Biochemist: The target is an ester cyclase from an Anaerolineae bacterium: MTIDQHKIIVERLFKKLWLQGDLAVVDEWVAADYVLHSSLFPADCWGLKQAVTLLRDAFPAFGGRVDDVIAAGDRVACRWIRYSLHDGEFMDVAATGREVTIKGMTIYRLDHHKVVEEWLEIDLFDLMRQIGAISLPE

The starting design is a 65-residue minibinder: MSLRELLREKMRERGLLDEDEEFYESEYVYALKKYAARALRRDPDLSDEEIAERFVDIVERLQNR

Structure prediction before any mutation:
Amino acid sequence: MTIDQHKIIVERLFKKLWLQGDLAVVDEWVAADYVLHSSLFPADCWGLKQAVTLLRDAFPAFGGRVDDVIAAGDRVACRWIRYSLHDGEFMDVAATGREVTIKGMTIYRLDHHKVVEEWLEIDLFDLMRQIGAISLPE
Amino acid sequence: MSLRELLREKMRERGLLDEDEEFYESEYVYALKKYAARALRRDPDLSDEEIAERFVDIVERLQNR
Repeated sequence: MTIDQHKIIVERLFKKLWLQGDLAVVDEWVAADYVLHSSLFPADCWGLKQAVTLLRDAFPAFGGRVDDVIAAGDRVACRWIRYSLHDGEFMDVAATGREVTIKGMTIYRLDHHKVVEEWLEIDLFDLMRQIGAISLPE
Repeated sequence: MSLRELLREKMRERGLLDEDEEFYESEYVYALKKYAARALRRDPDLSDEEIAERFVDIVERLQNR
């Protein structure tokens, strides 16, 4: 696959799946034996759909972007930003209405234009700080 | 004018609409519905116009960070 094909897949997953919540994208672009590596979500396709739904419920998307798409072999990495409000319960914290920027990095492993494996890193410390769940001493 | 149409009008006025209007509709409408429900719980007298205006203010602030 070319770097342009990698970018297209990453951007479609970010926009259609993660921002828009179009779960049919999982059936179309994600392999049945897909494995998700994350701290928060179950490791399979069903867990991916749950992750998308949960994040969208707590942090509805006010836009976002994918930056720094880097491809090598069958891997593509990206740095991304999601703009949101804290508008639903997240990790036992009730909606606060706070404006948040959710930042992360993702590595995808691709095979025949499908995602077969994903490493998802969300800056959860920064997110929890923004919603007031974590305070640092002055 | 519906809340959804108001959103589209206000986003356009501020130059926040992408050339891909299909993407705008699916991305922001879900967030607008949740925002509106929350705003009306705090202030039941808010008009759709004010809700849309406040929502677009937030979009603009976040995207200009």

Where do they meet?

Structural biologist: The binder's second and third helices cover a hydrophobic patch around the target's Phe62, Tyr83 and Leu85, bordered by its polar Gln20, Arg56, Asp57, Asp87 and Glu99. All structures and binding effects here are computed, not measured.

Biochemist: Taking that design as the template, what do Y30V and R42Y do?

Structural biologist: They are predicted to weaken binding greatly, leaving no reliable pose. In the template's second helix, Tyr30 rests against the target's Arg56 and Pro60 and hydrogen-bonds to Asp57, while Arg42 only grazes Thr96. Valine's short, nonpolar side chain may be the problem, but either substitution could contribute.

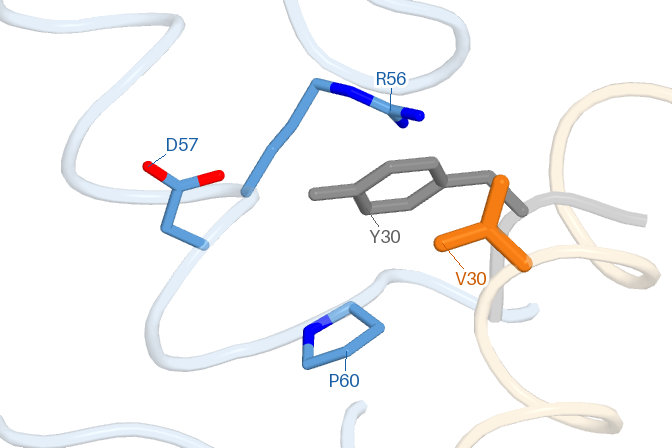
Y30V beside target Arg56, Asp57 and Pro60, with the old side chain gray, the new one orange and target residues blue. Only one of the repeated predictions is pictured each time, with dashes for its possible hydrogen bonds; the text goes by what most predictions agree on, which may be fewer bonds.

Biochemist: What about S26A with L62F?

Structural biologist: This mutant is predicted to strengthen binding and becomes the template. Ala26 still touches the target's Gln20, without serine's hydrogen bond. In the third helix, the binder's new Phe62 keeps leucine's contacts with target Phe62, Tyr83 and Glu99 and adds Ser84. A broad ring plausibly covers that patch better, though neither substitution appears alone.

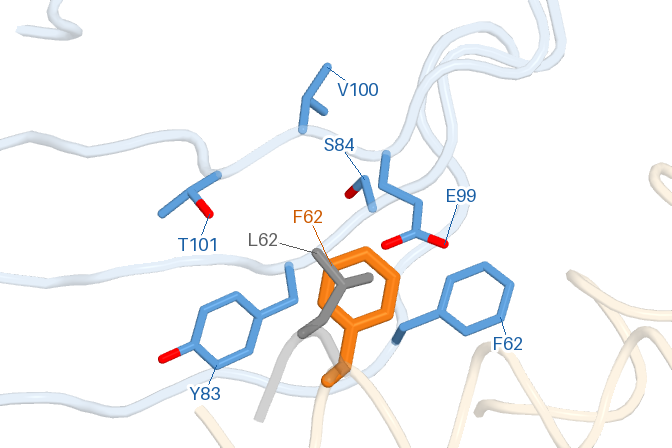
L62F with target Phe62, Tyr83, Ser84 and Glu99.

Biochemist: And E27D, Y30H and R42E?

Structural biologist: Together they are predicted to strengthen binding, so all are carried forward. Asp27 trades glutamate's contacts with target Leu19, Ala61 and Gly63 for a salt bridge to Arg56. His30, like tyrosine, lies against Arg56, but adds a hydrogen bond to its backbone and touches Pro60. Glu42 has no lasting contact. Better polar pairing around Arg56 may explain the gain.

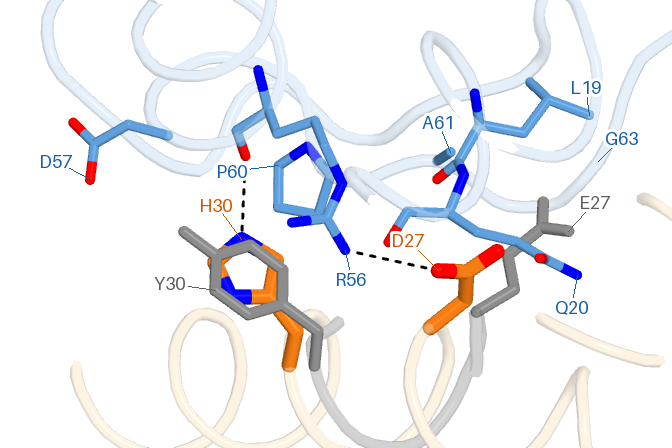
E27D and Y30H near target Leu19, Arg56, Pro60 and Ala61.

Biochemist: How does E22A, I58V and R65L compare?

Structural biologist: Predicted binding is about the same, and the template stays. Ala22 brushes the target's Gln20, and Val58 meets its Phe62 and Leu85 as isoleucine does. At the binder's end, Leu65 keeps contact with Tyr83 but loses arginine's salt bridge to Glu99 and hydrogen bond to Thr101.

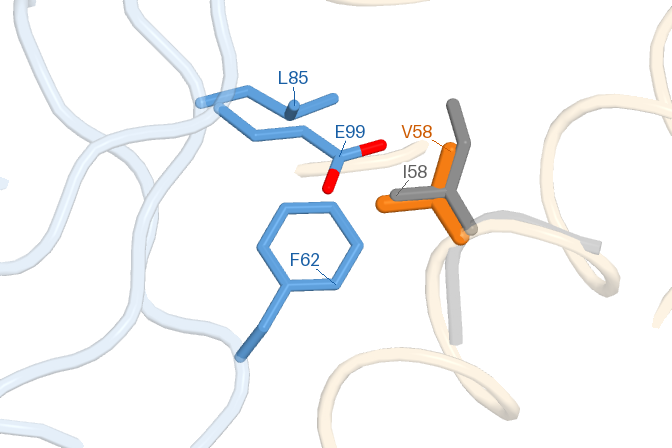
I58V with target Phe62, Leu85 and Glu99.

Biochemist: Suppose R65L comes with S2T instead?

Structural biologist: Again, predicted binding hardly changes, so neither is kept. Position 2 has no stable contact either way, and Leu65 again retains only the target's Tyr83. Arg65's polar links look dispensable, although in both mutants new contacts, from Asp27 to target Gln20 and Tyr35 to Leu85, might compensate.

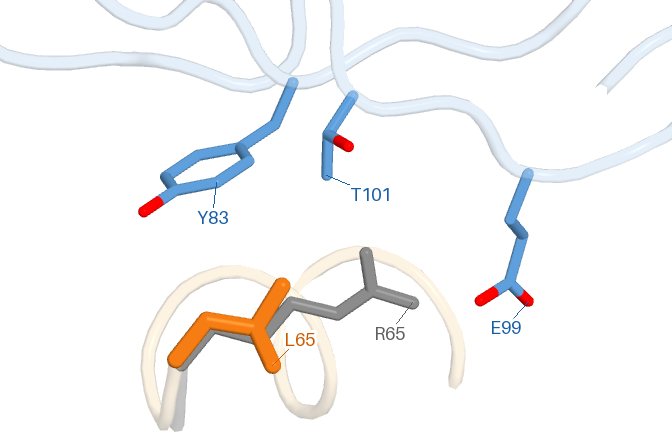
R65L with target Tyr83, Glu99 and Thr101.

Biochemist: What happens with L7A and A31P?

Structural biologist: The pair is predicted to strengthen binding and joins the template. Position 7, in the first helix, stays off the interface. Pro31 keeps alanine's contact with the target's Phe62 and adds Pro60. Proline often disrupts helices, but its compact nonpolar ring may suit this spot. Elsewhere, the binder's Phe62 gains target Leu85, while Tyr28 loses target Phe62.

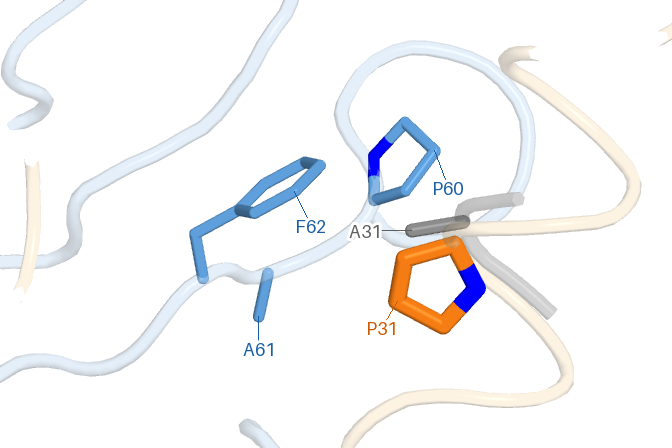
A31P with target Pro60, Ala61 and Phe62.

Biochemist: Then K34M with F55Y?

Structural biologist: A large predicted weakening rules them out of the template. Lys34 forms a salt bridge with the target's Asp57, hydrogen-bonds to its backbone and touches Pro60 and Asp87. Methionine still lies against Asp57 and Pro60 but loses the rest. Tyr55 meets target Phe62 as phenylalanine does, so the missing charge is the more visible suspect.

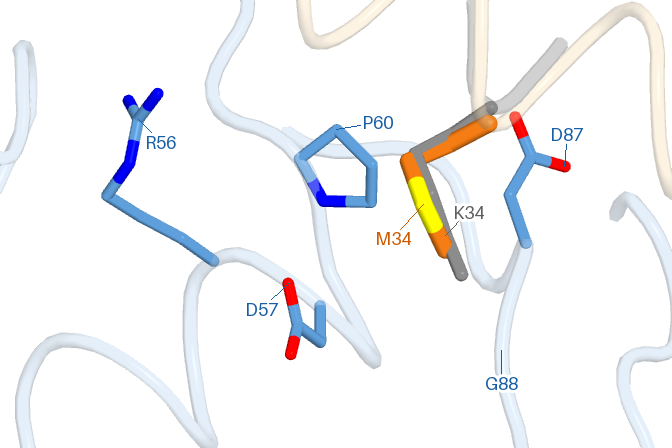
K34M with target Asp57, Pro60 and Asp87.

Biochemist: How about D27P and F62H?

Structural biologist: They are predicted to weaken binding sharply. Asp27, which in this template pairs with the target's Lys15 and hydrogen-bonds to Gln20, becomes a proline that merely touches Gln20. His62, smaller and more polar than phenylalanine, loses target Ser84 and Leu85. Both losses could matter.

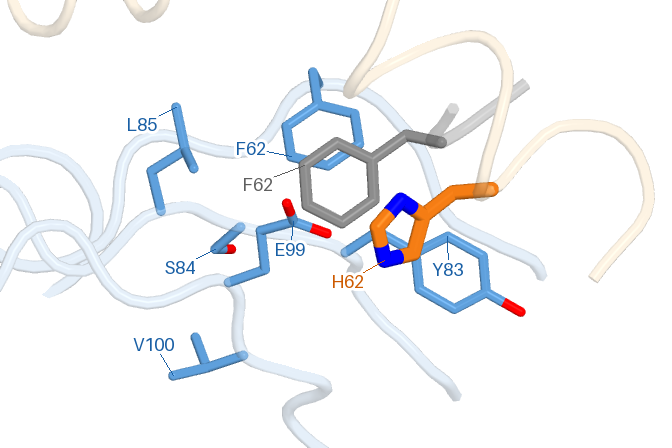
F62H with target Phe62, Tyr83, Ser84, Leu85 and Glu99.

Biochemist: And F62S with R65L?

Structural biologist: This mutant is also predicted to weaken binding greatly. Ser62 reaches only the target's Phe62 and Tyr83, and Leu65 gives up the Glu99 salt bridge. Since R65L is tolerated on the previous template, the likelier cause is serine leaving the hydrophobic patch poorly covered.

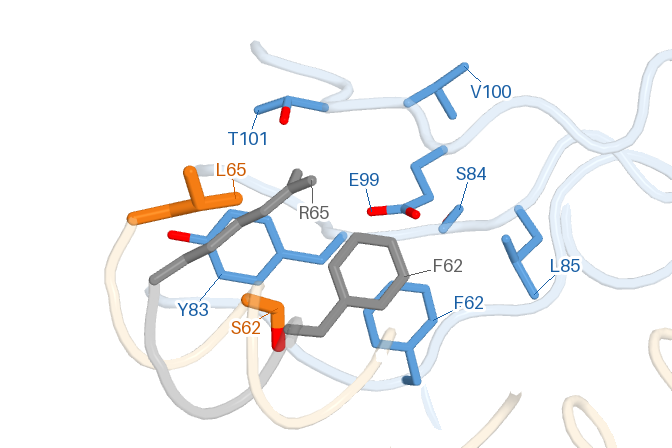
F62S and R65L with target Phe62, Tyr83, Leu85 and Glu99.

Biochemist: What do K34R and R65Y give?

Structural biologist: Much weaker predicted binding. Arg34 hydrogen-bonds to the backbones of target Asp57 and Asp87 but loses lysine's Asp57 salt bridge and Pro60 contact. Tyr65 touches Tyr83 without pairing with Glu99. Binder positions 26, 27 and 30 also lose interactions, suggesting that the second helix sits differently.

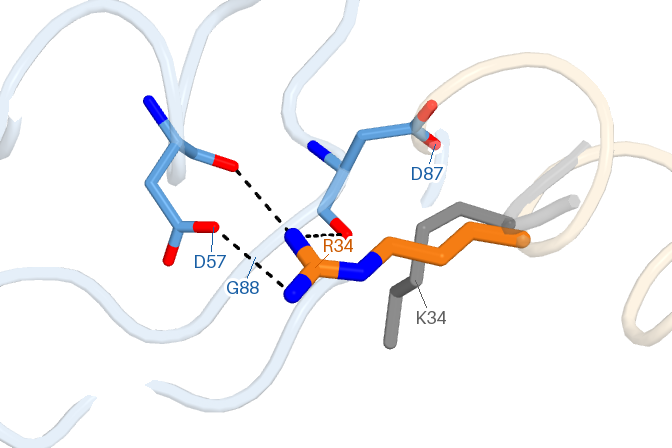
K34R with target Asp57, Asp87 and Gly88, the old binder overlaid on the new pose.

Biochemist: What about R38K with R65E?

Structural biologist: Here the substitutions are predicted to weaken binding substantially. Arg38 lies along the target's Asp87, Ala95 and Gly97, forming a salt bridge with Asp87, whereas the shorter lysine keeps only Gly97. Glu65 still touches Tyr83, but its negative charge cannot pair with Glu99 and may repel it.

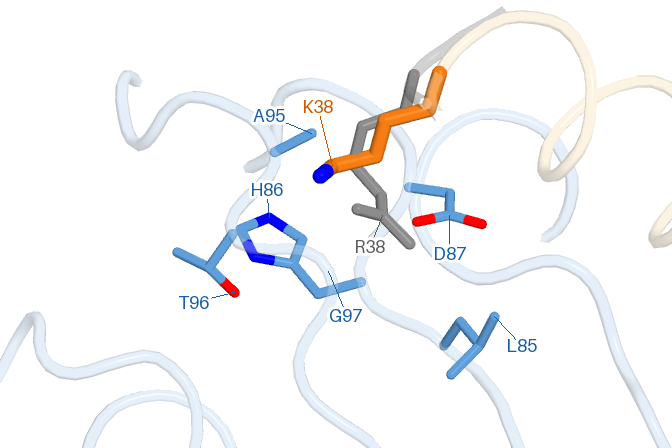
R38K with target Asp87, Ala95 and Gly97.

Biochemist: And K34R, Y35F and F62L together?

Structural biologist: Binding is predicted to weaken considerably, which the local contacts don't explain well. Arg34 forms salt bridges with target Asp57 and Asp87, though it loses Pro60. Position 35 remains marginal, and Leu62 keeps all of phenylalanine's partners. As in the other K34R mutant, positions 26, 27 and 30 lose interactions, so arginine may displace that helix.

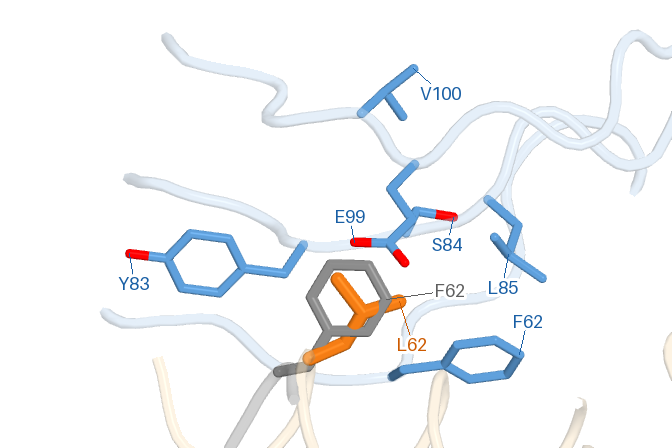
F62L with target Phe62, Tyr83, Ser84, Leu85 and Glu99.

Biochemist: How do A26D and D27N fare?

Structural biologist: They leave predicted binding essentially unchanged, and the template stands. Asp26 touches the target's Gln20 as alanine does. Asn27 keeps the hydrogen bond to Gln20 but loses the salt bridge to Lys15, suggesting that a charge at 27 is optional.

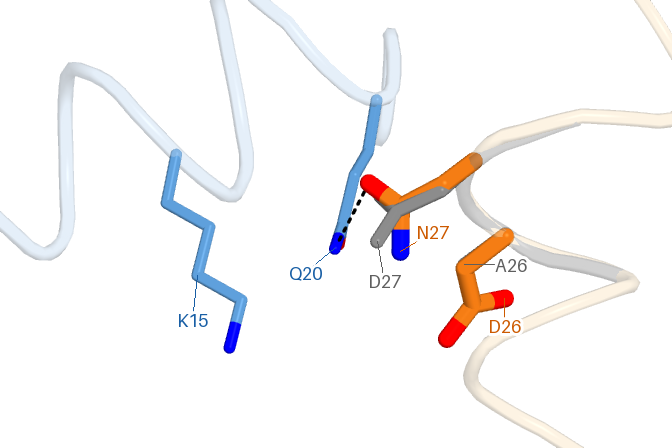
D27N and A26D with target Lys15 and Gln20.

Biochemist: What about P31Y and F62Y?

Structural biologist: They are predicted to weaken binding severely, and no dependable complex emerges. Tyrosine could be too bulky where Pro31 meets the target's Pro60 and Phe62, or the hydroxyl at binder position 62 could be badly placed. Without a pose, both remain guesses.

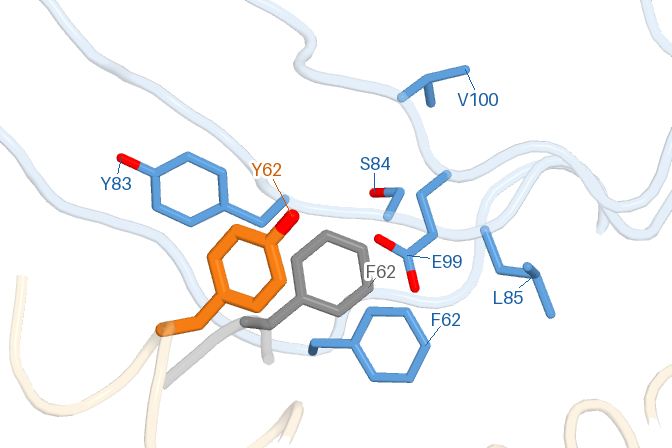
F62Y with target Phe62, Tyr83, Leu85 and Glu99.

Biochemist: And R38M with F55K?

Structural biologist: This mutant is predicted to weaken binding drastically, again with no trustworthy arrangement. Methionine cannot reproduce Arg38's salt bridge to target Asp87, and lysine puts a charge where Phe55 meets the target's Phe62. Either could be costly.

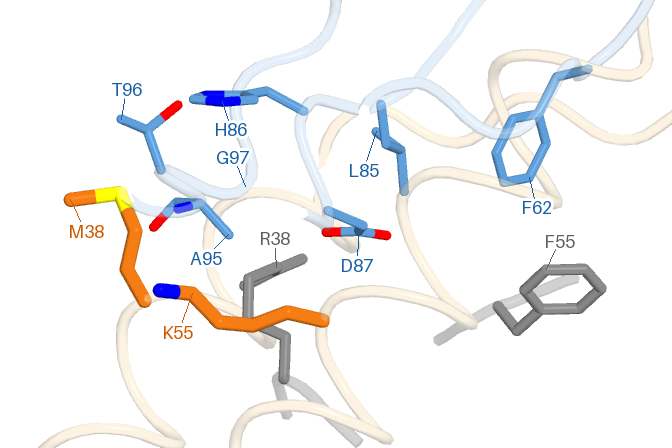
R38M and F55K with target Phe62, Asp87 and Ala95, the mutant overlaid on the template's pose.

Biochemist: What does D27P do with F62I?

Structural biologist: The combination is predicted to weaken binding. Pro27 only skims the target's Gln20, losing aspartate's polar links to it and to Lys15. Ile62 keeps target Phe62 and Tyr83 but loses Ser84, Leu85 and Glu99, perhaps because its branched side chain covers less ground than a ring.

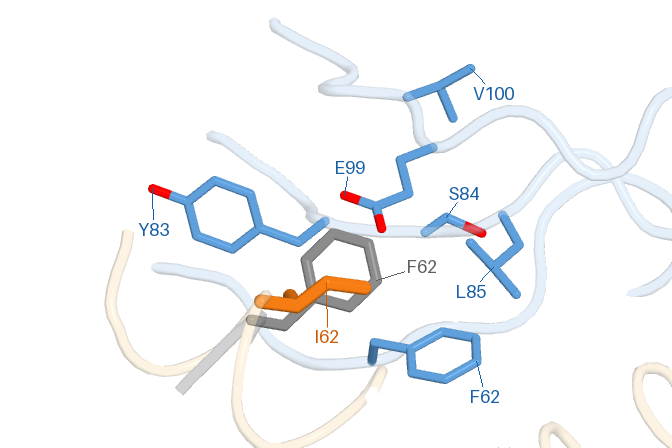
F62I with target Phe62, Tyr83, Ser84, Leu85 and Glu99.

Biochemist: Which design comes out best overall?

Structural biologist: The template carrying L7A, S26A, E27D, Y30H, A31P, R42E and L62F. It has a confidently modelled interface and is predicted to bind far more strongly than the starting design.

Its sequence is: MSLRELAREKMRERGLLDEDEEFYEADYVHPLKKYAARALREDPDLSDEEIAERFVDIVERFQNR

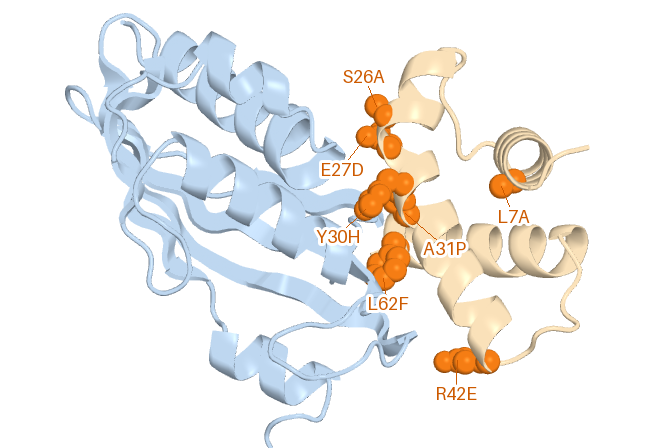
The final complex, with the target pale blue, the binder pale orange and side chains that differ from the start as orange spheres.

Biochemist: So what does this target want from a binder?

Structural biologist: The predictions favor nonpolar cover for the target's Phe62, supplied by the binder's Pro31, Phe55, Ile58, Val59 and Phe62, with that last ring extending across target Tyr83 and Leu85. At the rim, they favor Lys34 facing target Asp57, Arg38 facing Asp87, His30 against the Arg56 backbone, and a short hydrogen-bonding side chain at 27 for Gln20. The binder's Arg61 and Arg65 pair with Glu99, although position 65 seems to tolerate leucine, as 58 does valine and 26 aspartate.

They disfavor replacing Lys34 or Arg38, even with the same charge, as well as smaller or more polar residues at binder position 62, a charge at 55, bulk at 31, valine at 30 and proline at 27. Because the substitutions always come in combination, each single-position preference remains an inference.